# Fitting a nanobody to ribosomal protein L7

How can one binder satisfy a surface where hydrophobic side chains, exposed backbone and charged groups lie side by side? Covering the nonpolar patches is usually rewarding, but polar groups that lose their water need new partners. This site on the 50S ribosomal protein L7 from Vagococcus poses that problem to a nanobody. All structures and outcomes here are computed, and no binding was measured.

Target sequence: MTNKDKFLNLLGLATKAGKLISGDETTLKGVRSGKPKLVIVATDASEATIKKFRDKCDYYETPILVTCTKAELSYAIGKSRAIIGVCDNGFSRKMSELMKEE

Starting nanobody: EVQLVESGGGLVQPGGSLTLSCAASGFTFSLSEMAWYRQAPGKKRELVAGIFGNGVTNYADSVKGRFTISRDNAKNSVYLQMNSLRAEDTAVYYCAAYRALRRPGRDDNEYWGQGTLVTVSS

Folding the sequences together gives this model.
Amino acid sequence: MTNKDKFLNLLGLATKAGKLISGDETTLKGVRSGKPKLVIVATDASEATIKKFRDKCDYYETPILVTCTKAELSYAIGKSRAIIGVCDNGFSRKMSELMKEE
Amino acid sequence: EVQLVESGGGLVQPGGSLTLSCAASGFTFSLSEMAWYRQAPGKKRELVAGIFGNGVTNYADSVKGRFTISRDNAKNSVYLQMNSLRAEDTAVYYCAAYRALRRPGRDDNEYWGQGTLVTVSS
Repeated sequence: MTNKDKFLNLLGLATKAGKLISGDETTLKGVRSGKPKLVIVATDASEATIKKFRDKCDYYETPILVTCTKAELSYAIGKSRAIIGVCDNGFSRKMSELMKEE
Repeated sequence: EVQLVESGGGLVQPGGSLTLSCAASGFTFSLSEMAWYRQAPGKKRELVAGIFGNGVTNYADSVKGRFTISRDNAKNSVYLQMNSLRAEDTAVYYCAAYRALRRPGRDDNEYWGQGTLVTVSS
């Protein structure tokens, strides 16, 4: 299995565990209050959306990962979403390790 | 250790074509977003085109239909094919790399090349 496949499987498991928030406004509110430990934004989200979340995550000191298409993320979580907040340290660390650049 | 080296700049006539190349080293190229930016004299640096590791691209409105960004992960290289060049495309063009995972407080979230000059003139 590729690291991308493992990442998407983890996203599905986090969904089942009730450890995600998703959507533009919901995730942004979460970032401002420190709720997600990792934010994921689809590569095919608008450039304005990607910039907004990168800037806000920098400000609120939340790691952000821009990866996968909206279709791939949506399939993994069972909702049409380009933006996801991972609200669990364990899932966040494992997802980050799978996508870590070295 | 991270290096982005642009090449392919030069003088070209209006309506002409030019291909810019950026050779990258010192990081995991295939996971990164690669981009071309440009800065004309007296203007702010602006995004020209970007391409994610999965091949998803984006373009500034001013270059859509004329410029094509591509990447070759085996060669750790990104390219900008510039067609139908205009005087307003005259600028220093910069290669940039962004890590897919951006961590707060890190100084390795993005890298920039030194730039290559493109002059479009009669």

Numbering runs sequentially along each chain, not by an antibody scheme. At the start, the binder's CDR3 loop forms backbone hydrogen bonds with target strand residues I64 and V66, while CDR2 covers target T43, D44, I50 and V66. CDR1 and CDR3 both reach E101, near the target's C-terminus. Each round mutates the parent sequence, meaning the best design so far, and is judged against it.

## Round 1

What does A100I, a larger hydrophobic side chain in CDR3, do? It is predicted to impair binding. Isoleucine keeps alanine's backbone hydrogen bonds to target V66 and E101 and adds packing against target L65 and M99. These contacts do not explain the decline, and alanine stays.

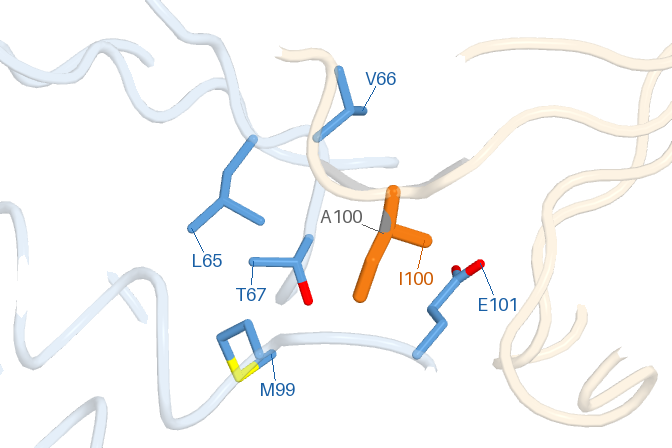
A100I beside target L65, V66 and M99, with the old side chain gray, the new one orange and target residues blue. In every panel, a dashed line is a polar contact in that particular model; only those that persist from model to model count as bonds in the text.

## Round 2

How does N58Y in CDR2 fare? It scores below the parent sequence. Asparagine only grazes target E47, and tyrosine finds no lasting partner. Binder R102 also stops packing against target D58, so the cost may be indirect.

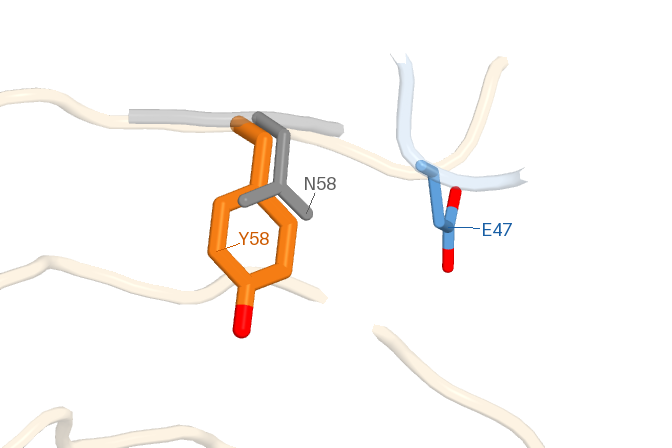
N58Y near target E47.

## Round 3

What follows when R99Q removes a positive charge from CDR3? The variant is far less likely to bind, by the model. Arginine lies against target E101, forming a salt bridge to its carboxylate and a hydrogen bond to its backbone. With glutamine, the nanobody cannot be placed reliably, which suggests that the charge pair is an anchor.

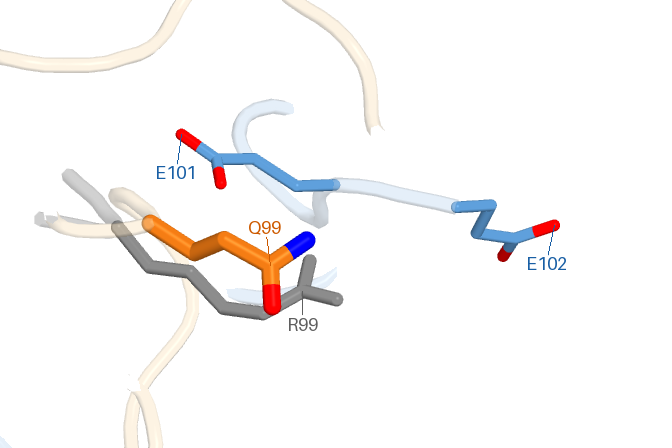
R99Q laid onto the parent's pose, with target E101 and E102.

## Round 4

What about adding a positive charge next door, with Y98R? This is computed to be favorable, and the mutation joins the parent sequence. Tyrosine makes only marginal contact with target R54, and arginine puts a like charge near that residue. Repulsion would ordinarily be expected, so the contacts leave the gain unexplained.

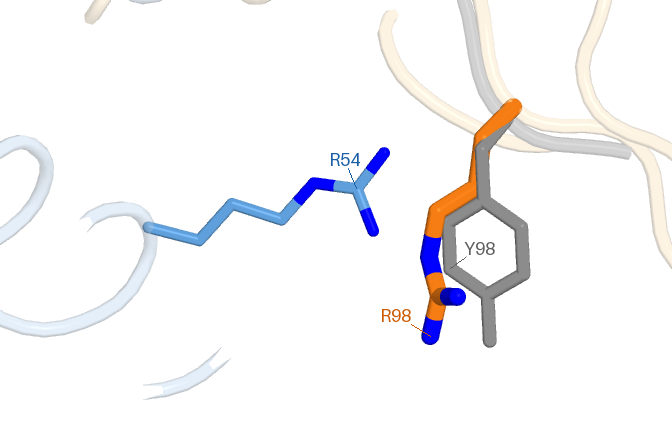
Y98R beside target R54.

## Round 5

How does the design respond to L31K in CDR1? It becomes a much poorer predicted binder, and leucine is retained. Leucine rests against target E101, where a lysine might seem a natural partner for the acid. However, the variant yields no dependable complex, leaving the cause unclear.

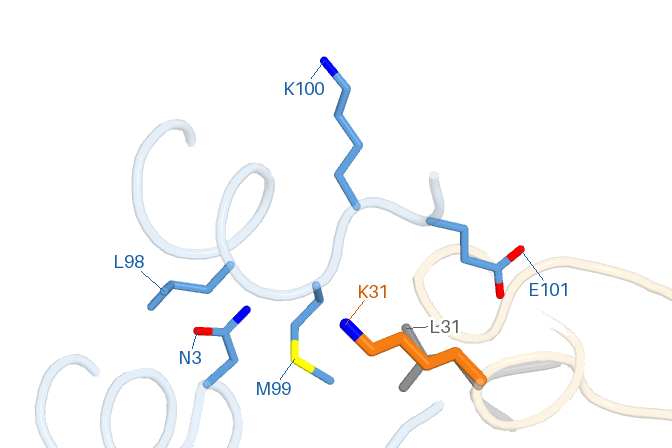
L31K superimposed on the parent's pose, near target M99, K100 and E101.

## Round 6

What comes of combining T28N, L101I and P104M? Together they are predicted to impair binding severely. In the parent, binder T28 touches target E101 and hydrogen-bonds to the backbone of E102. Binder L101 lies against target L65 and S96, and binder P104 against target E61, T62 and P63. The variant's placement is uncertain, and no single mutation can be blamed.

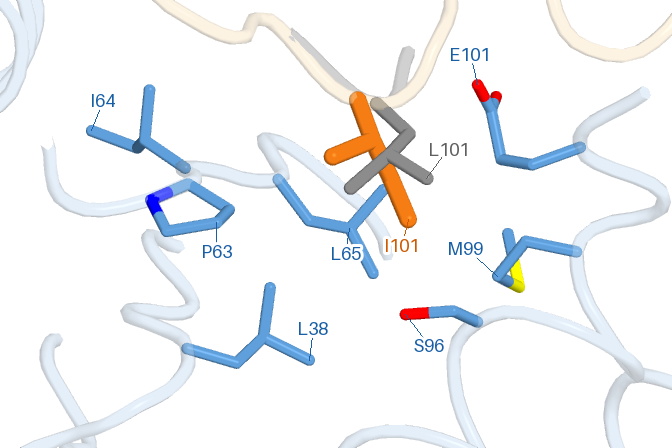
L101I among target L38, P63, L65 and S96.

## Round 7

What happens with L31K, A100R and R102Y together? The combination is predicted to improve binding, and all three are carried forward. Binder K31 rests on target E101 as leucine did. Binder R100 keeps alanine's backbone bonds, packs against target L65, M99 and E101, and adds a hydrogen bond to the M99 backbone. Binder Y102 replaces a salt bridge to target D58 with a hydrogen bond, preserving the packing there and the contacts with target I64. Binder S32 also gains a hydrogen bond to target E101.

Arginine's long stem and polar tip plausibly suit this mixed patch, but the credit belongs to the set. L31K alone was strongly unfavorable, so its effect appears to depend on context or to be outweighed here.

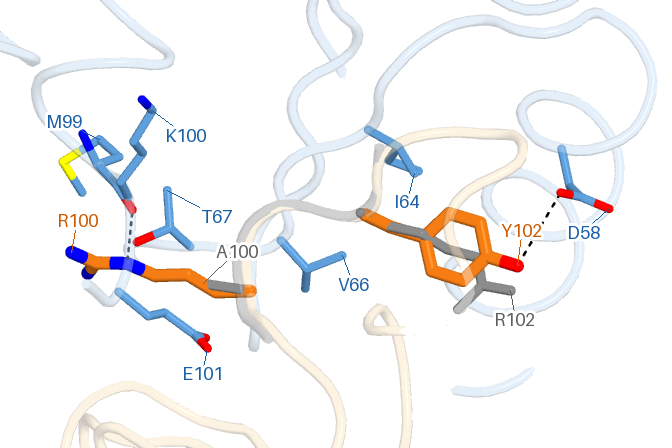
A100R and R102Y with target D58, I64, V66, M99 and E101.

## Round 8

What is the effect of enlarging a CDR1 side chain with S32Y? The variant scores far below the parent sequence. Serine hydrogen-bonds to target E101, whereas tyrosine holds no stable contact. Binder R99 loses its salt bridge and packing with that glutamate, and binder N54 its packing on target T43, although binder R100 now reaches target E102. The ring may be too bulky for the network around the glutamate.

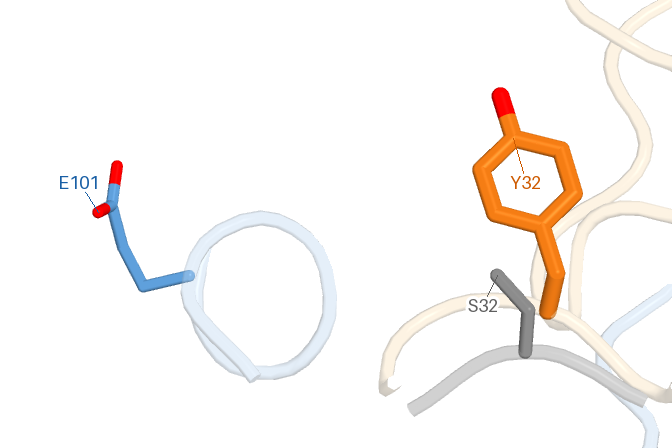
S32Y next to target E101.

## Round 9

Does the conservative CDR1 mutation M34L make a difference? It gives a better predicted binder, which becomes the parent sequence. Neither side chain has a persistent contact with the target. Binder R99 even loses its packing, and binder R100 its backbone hydrogen bond, with target E101. Leucine might support the loops from within the nanobody, but the interface offers no explanation.

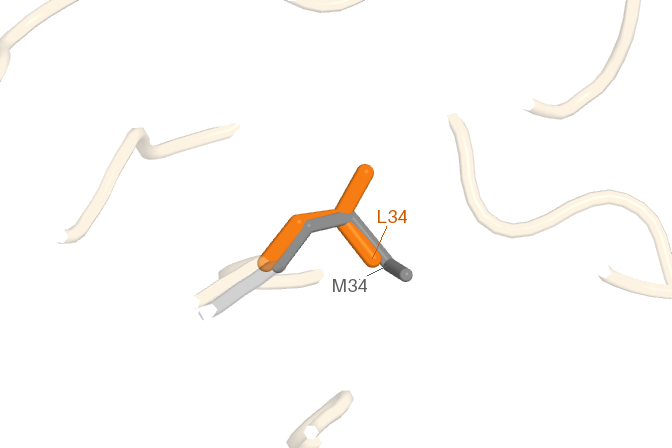
M34L, with no target residue close enough to draw.

## Round 10

How does an aromatic ring fare in CDR3, through R100Y? It is computed to be highly unfavorable. The backbone bond with target V66 survives, but arginine's packing on target L65 and M99 and its bond to the M99 backbone disappear. Binder S32 also releases target E101, and binder F52 leaves target I50. A rigid ring probably cannot follow the path that flexible arginine takes.

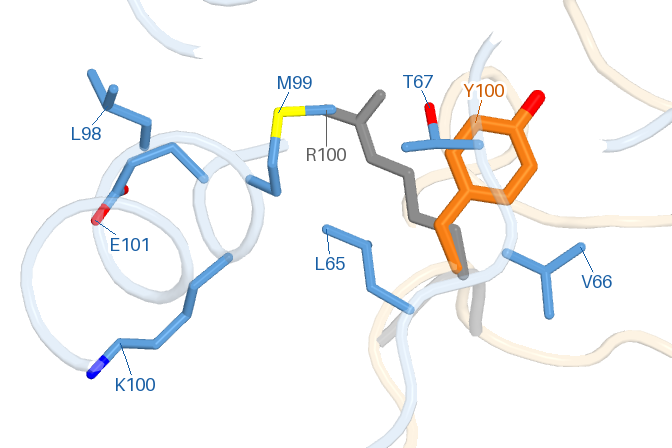
R100Y with target L65, V66, M99 and E101.

## Round 11

And an aromatic ring one position earlier, with R99F? By the model, binding becomes far less likely. Phenylalanine cannot reproduce arginine's salt bridge to target E101, and no trustworthy arrangement emerges. Since polar glutamine also fared badly, the charge is probably what matters.

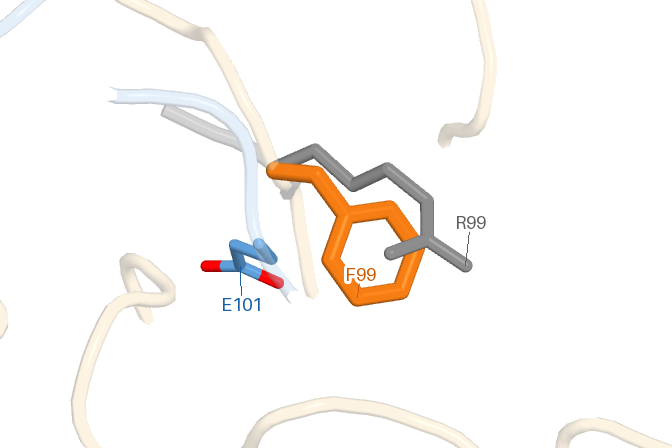
R99F laid onto the parent's pose, beside target E101.

## Round 12

Where do S32Y, R100Q and Y102R take the design? It scores far below the parent sequence, and the nanobody shifts on the target. Binder Y32 lacks serine's bonds to target E101. Binder Q100 bonds to the target V66 backbone but gives up target L65 and M99. Binder R102 regains the salt bridge to target D58 while pressing against the like-charged target R54. S32Y was damaging alone, though each mutation's share here is unknown.

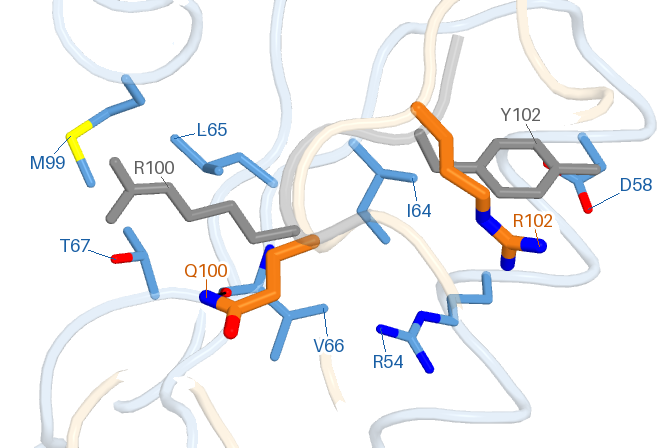
R100Q and Y102R with target R54, D58, L65, V66 and M99.

## Round 13

What does a larger ring in CDR2, F52W, bring? A large loss of predicted binding. Phenylalanine touches target T43, I50 and V66, while tryptophan misses I50. A backbone hydrogen bond to target E101 is lost at binder S32 and gained at binder R100. The smaller ring seems to match this largely nonpolar patch more closely.

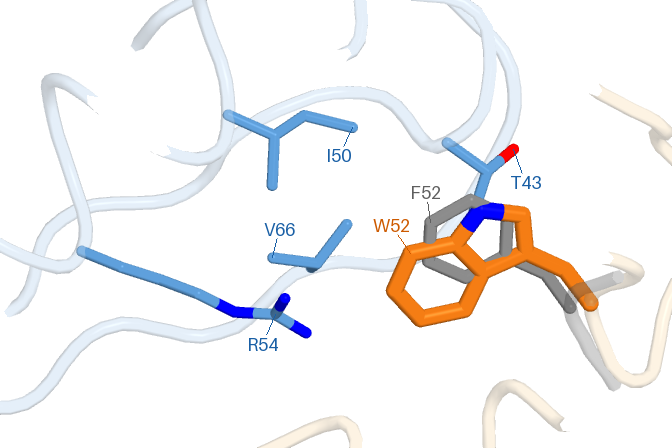
F52W among target T43, I50, R54 and V66.

## Round 14

What results from trimming three side chains with F27N, S32G and R100G? The set is computed to be unfavorable. Binder position 27 only skims the target's tail before and after. The glycines keep backbone bonds to target E101 and V66, but serine's side-chain bond to E101 goes, as do arginine's contacts with target L65 and M99. Those losses and greater loop flexibility could both contribute.

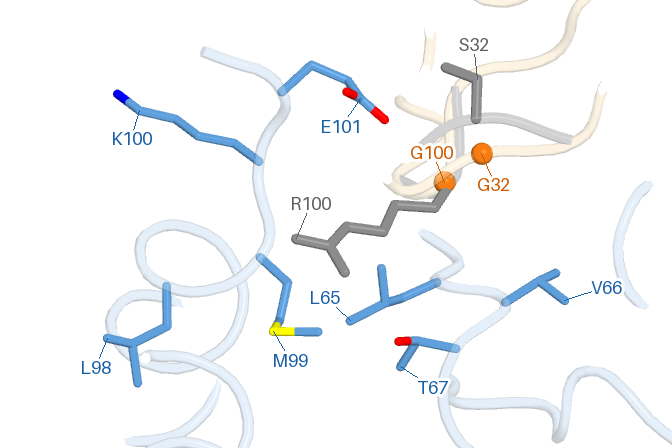
R100G and S32G with target L65, V66, M99 and E101.

## Round 15

How do R99P, R100Q and Y102F act together in CDR3? They make a far poorer predicted binder, with no reliable placement. Gone are the charge that paired with target E101, the arginine that lay on target L65 and M99, and the hydroxyl available to target D58. Earlier rounds suggest that losing binder R99 could suffice, but this round does not isolate it.

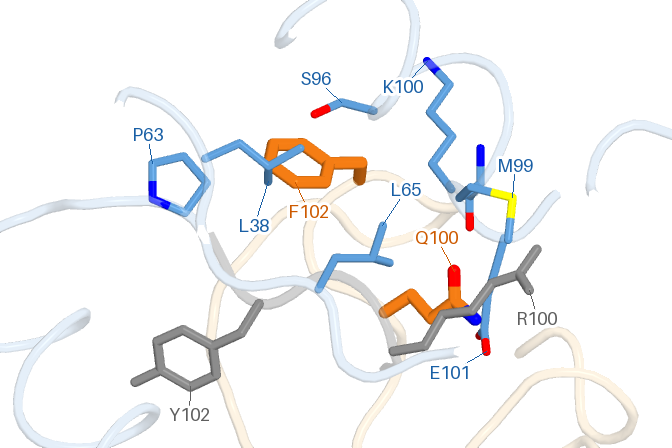
R100Q and Y102F overlaid on the parent's pose, with target P63, L65, M99 and E101.

## Round 16

What happens when R98E and R100D reverse two charges and L101W adds bulk? The trio is predicted to impair binding greatly. In the parent, binder R98 lies against target R54, binder R100 against target L65 and M99, and binder L101 against target L65, S96 and K100. Glutamate could in principle pair with target R54, while aspartate might repel target E101 and tryptophan crowd its neighbors. Without a credible complex, these remain guesses.

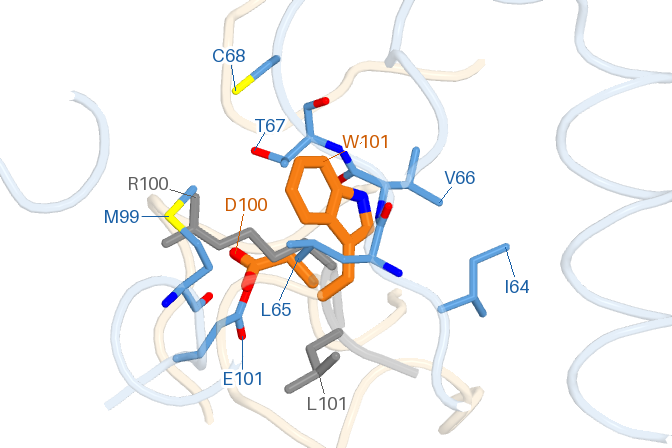
L101W and R100D laid onto the parent's pose, with target L65, V66, M99 and E101.

## What this target wants

The best design overall comes from round 9 and carries L31K, M34L, Y98R, A100R and R102Y. It scores far above the starting nanobody, and its interface is predicted with confidence.

Final sequence: EVQLVESGGGLVQPGGSLTLSCAASGFTFSKSELAWYRQAPGKKRELVAGIFGNGVTNYADSVKGRFTISRDNAKNSVYLQMNSLRAEDTAVYYCAARRRLYRPGRDDNEYWGQGTLVTVSS

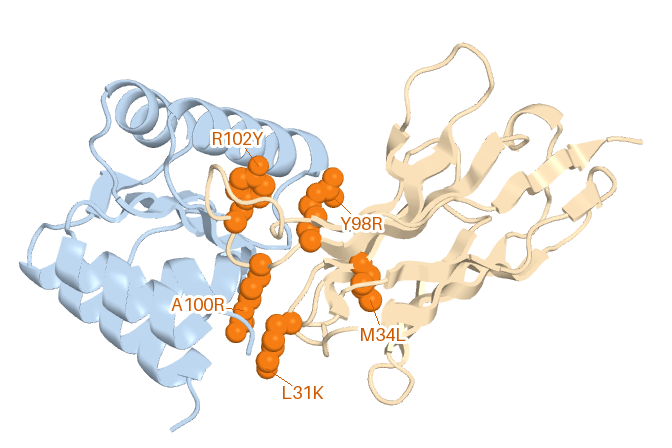
The whole final complex, with the target pale blue, the binder pale orange and side chains that differ from the start as orange spheres.

The predictions favor a CDR3 that pairs its backbone with target I64 and V66 and supplies side chains with both nonpolar and polar parts. Arginine at binder position 100 covers target L65 and M99 while bonding to the M99 backbone. Tyrosine at binder 102 packs and hydrogen-bonds at target D58, although it was never tested alone.

Around target E101, the model prefers a positive arginine at binder 99 and a small hydrogen-bonding serine at binder 32. On target T43, I50 and V66, it prefers phenylalanine to tryptophan at binder 52. Binder R98 and L34 are each favorable for reasons the contacts do not reveal. Binder L101 and P104 add packing but were changed only in groups, and the salt bridge from binder E33 to target R54 was never probed.

The predictions argue against removing the charge at binder 99, placing bulky rings at 32 or 100, and enlarging the ring at 52. They favor keeping the polar groups paired, since extra hydrophobic contact alone does not ensure a better predicted binder.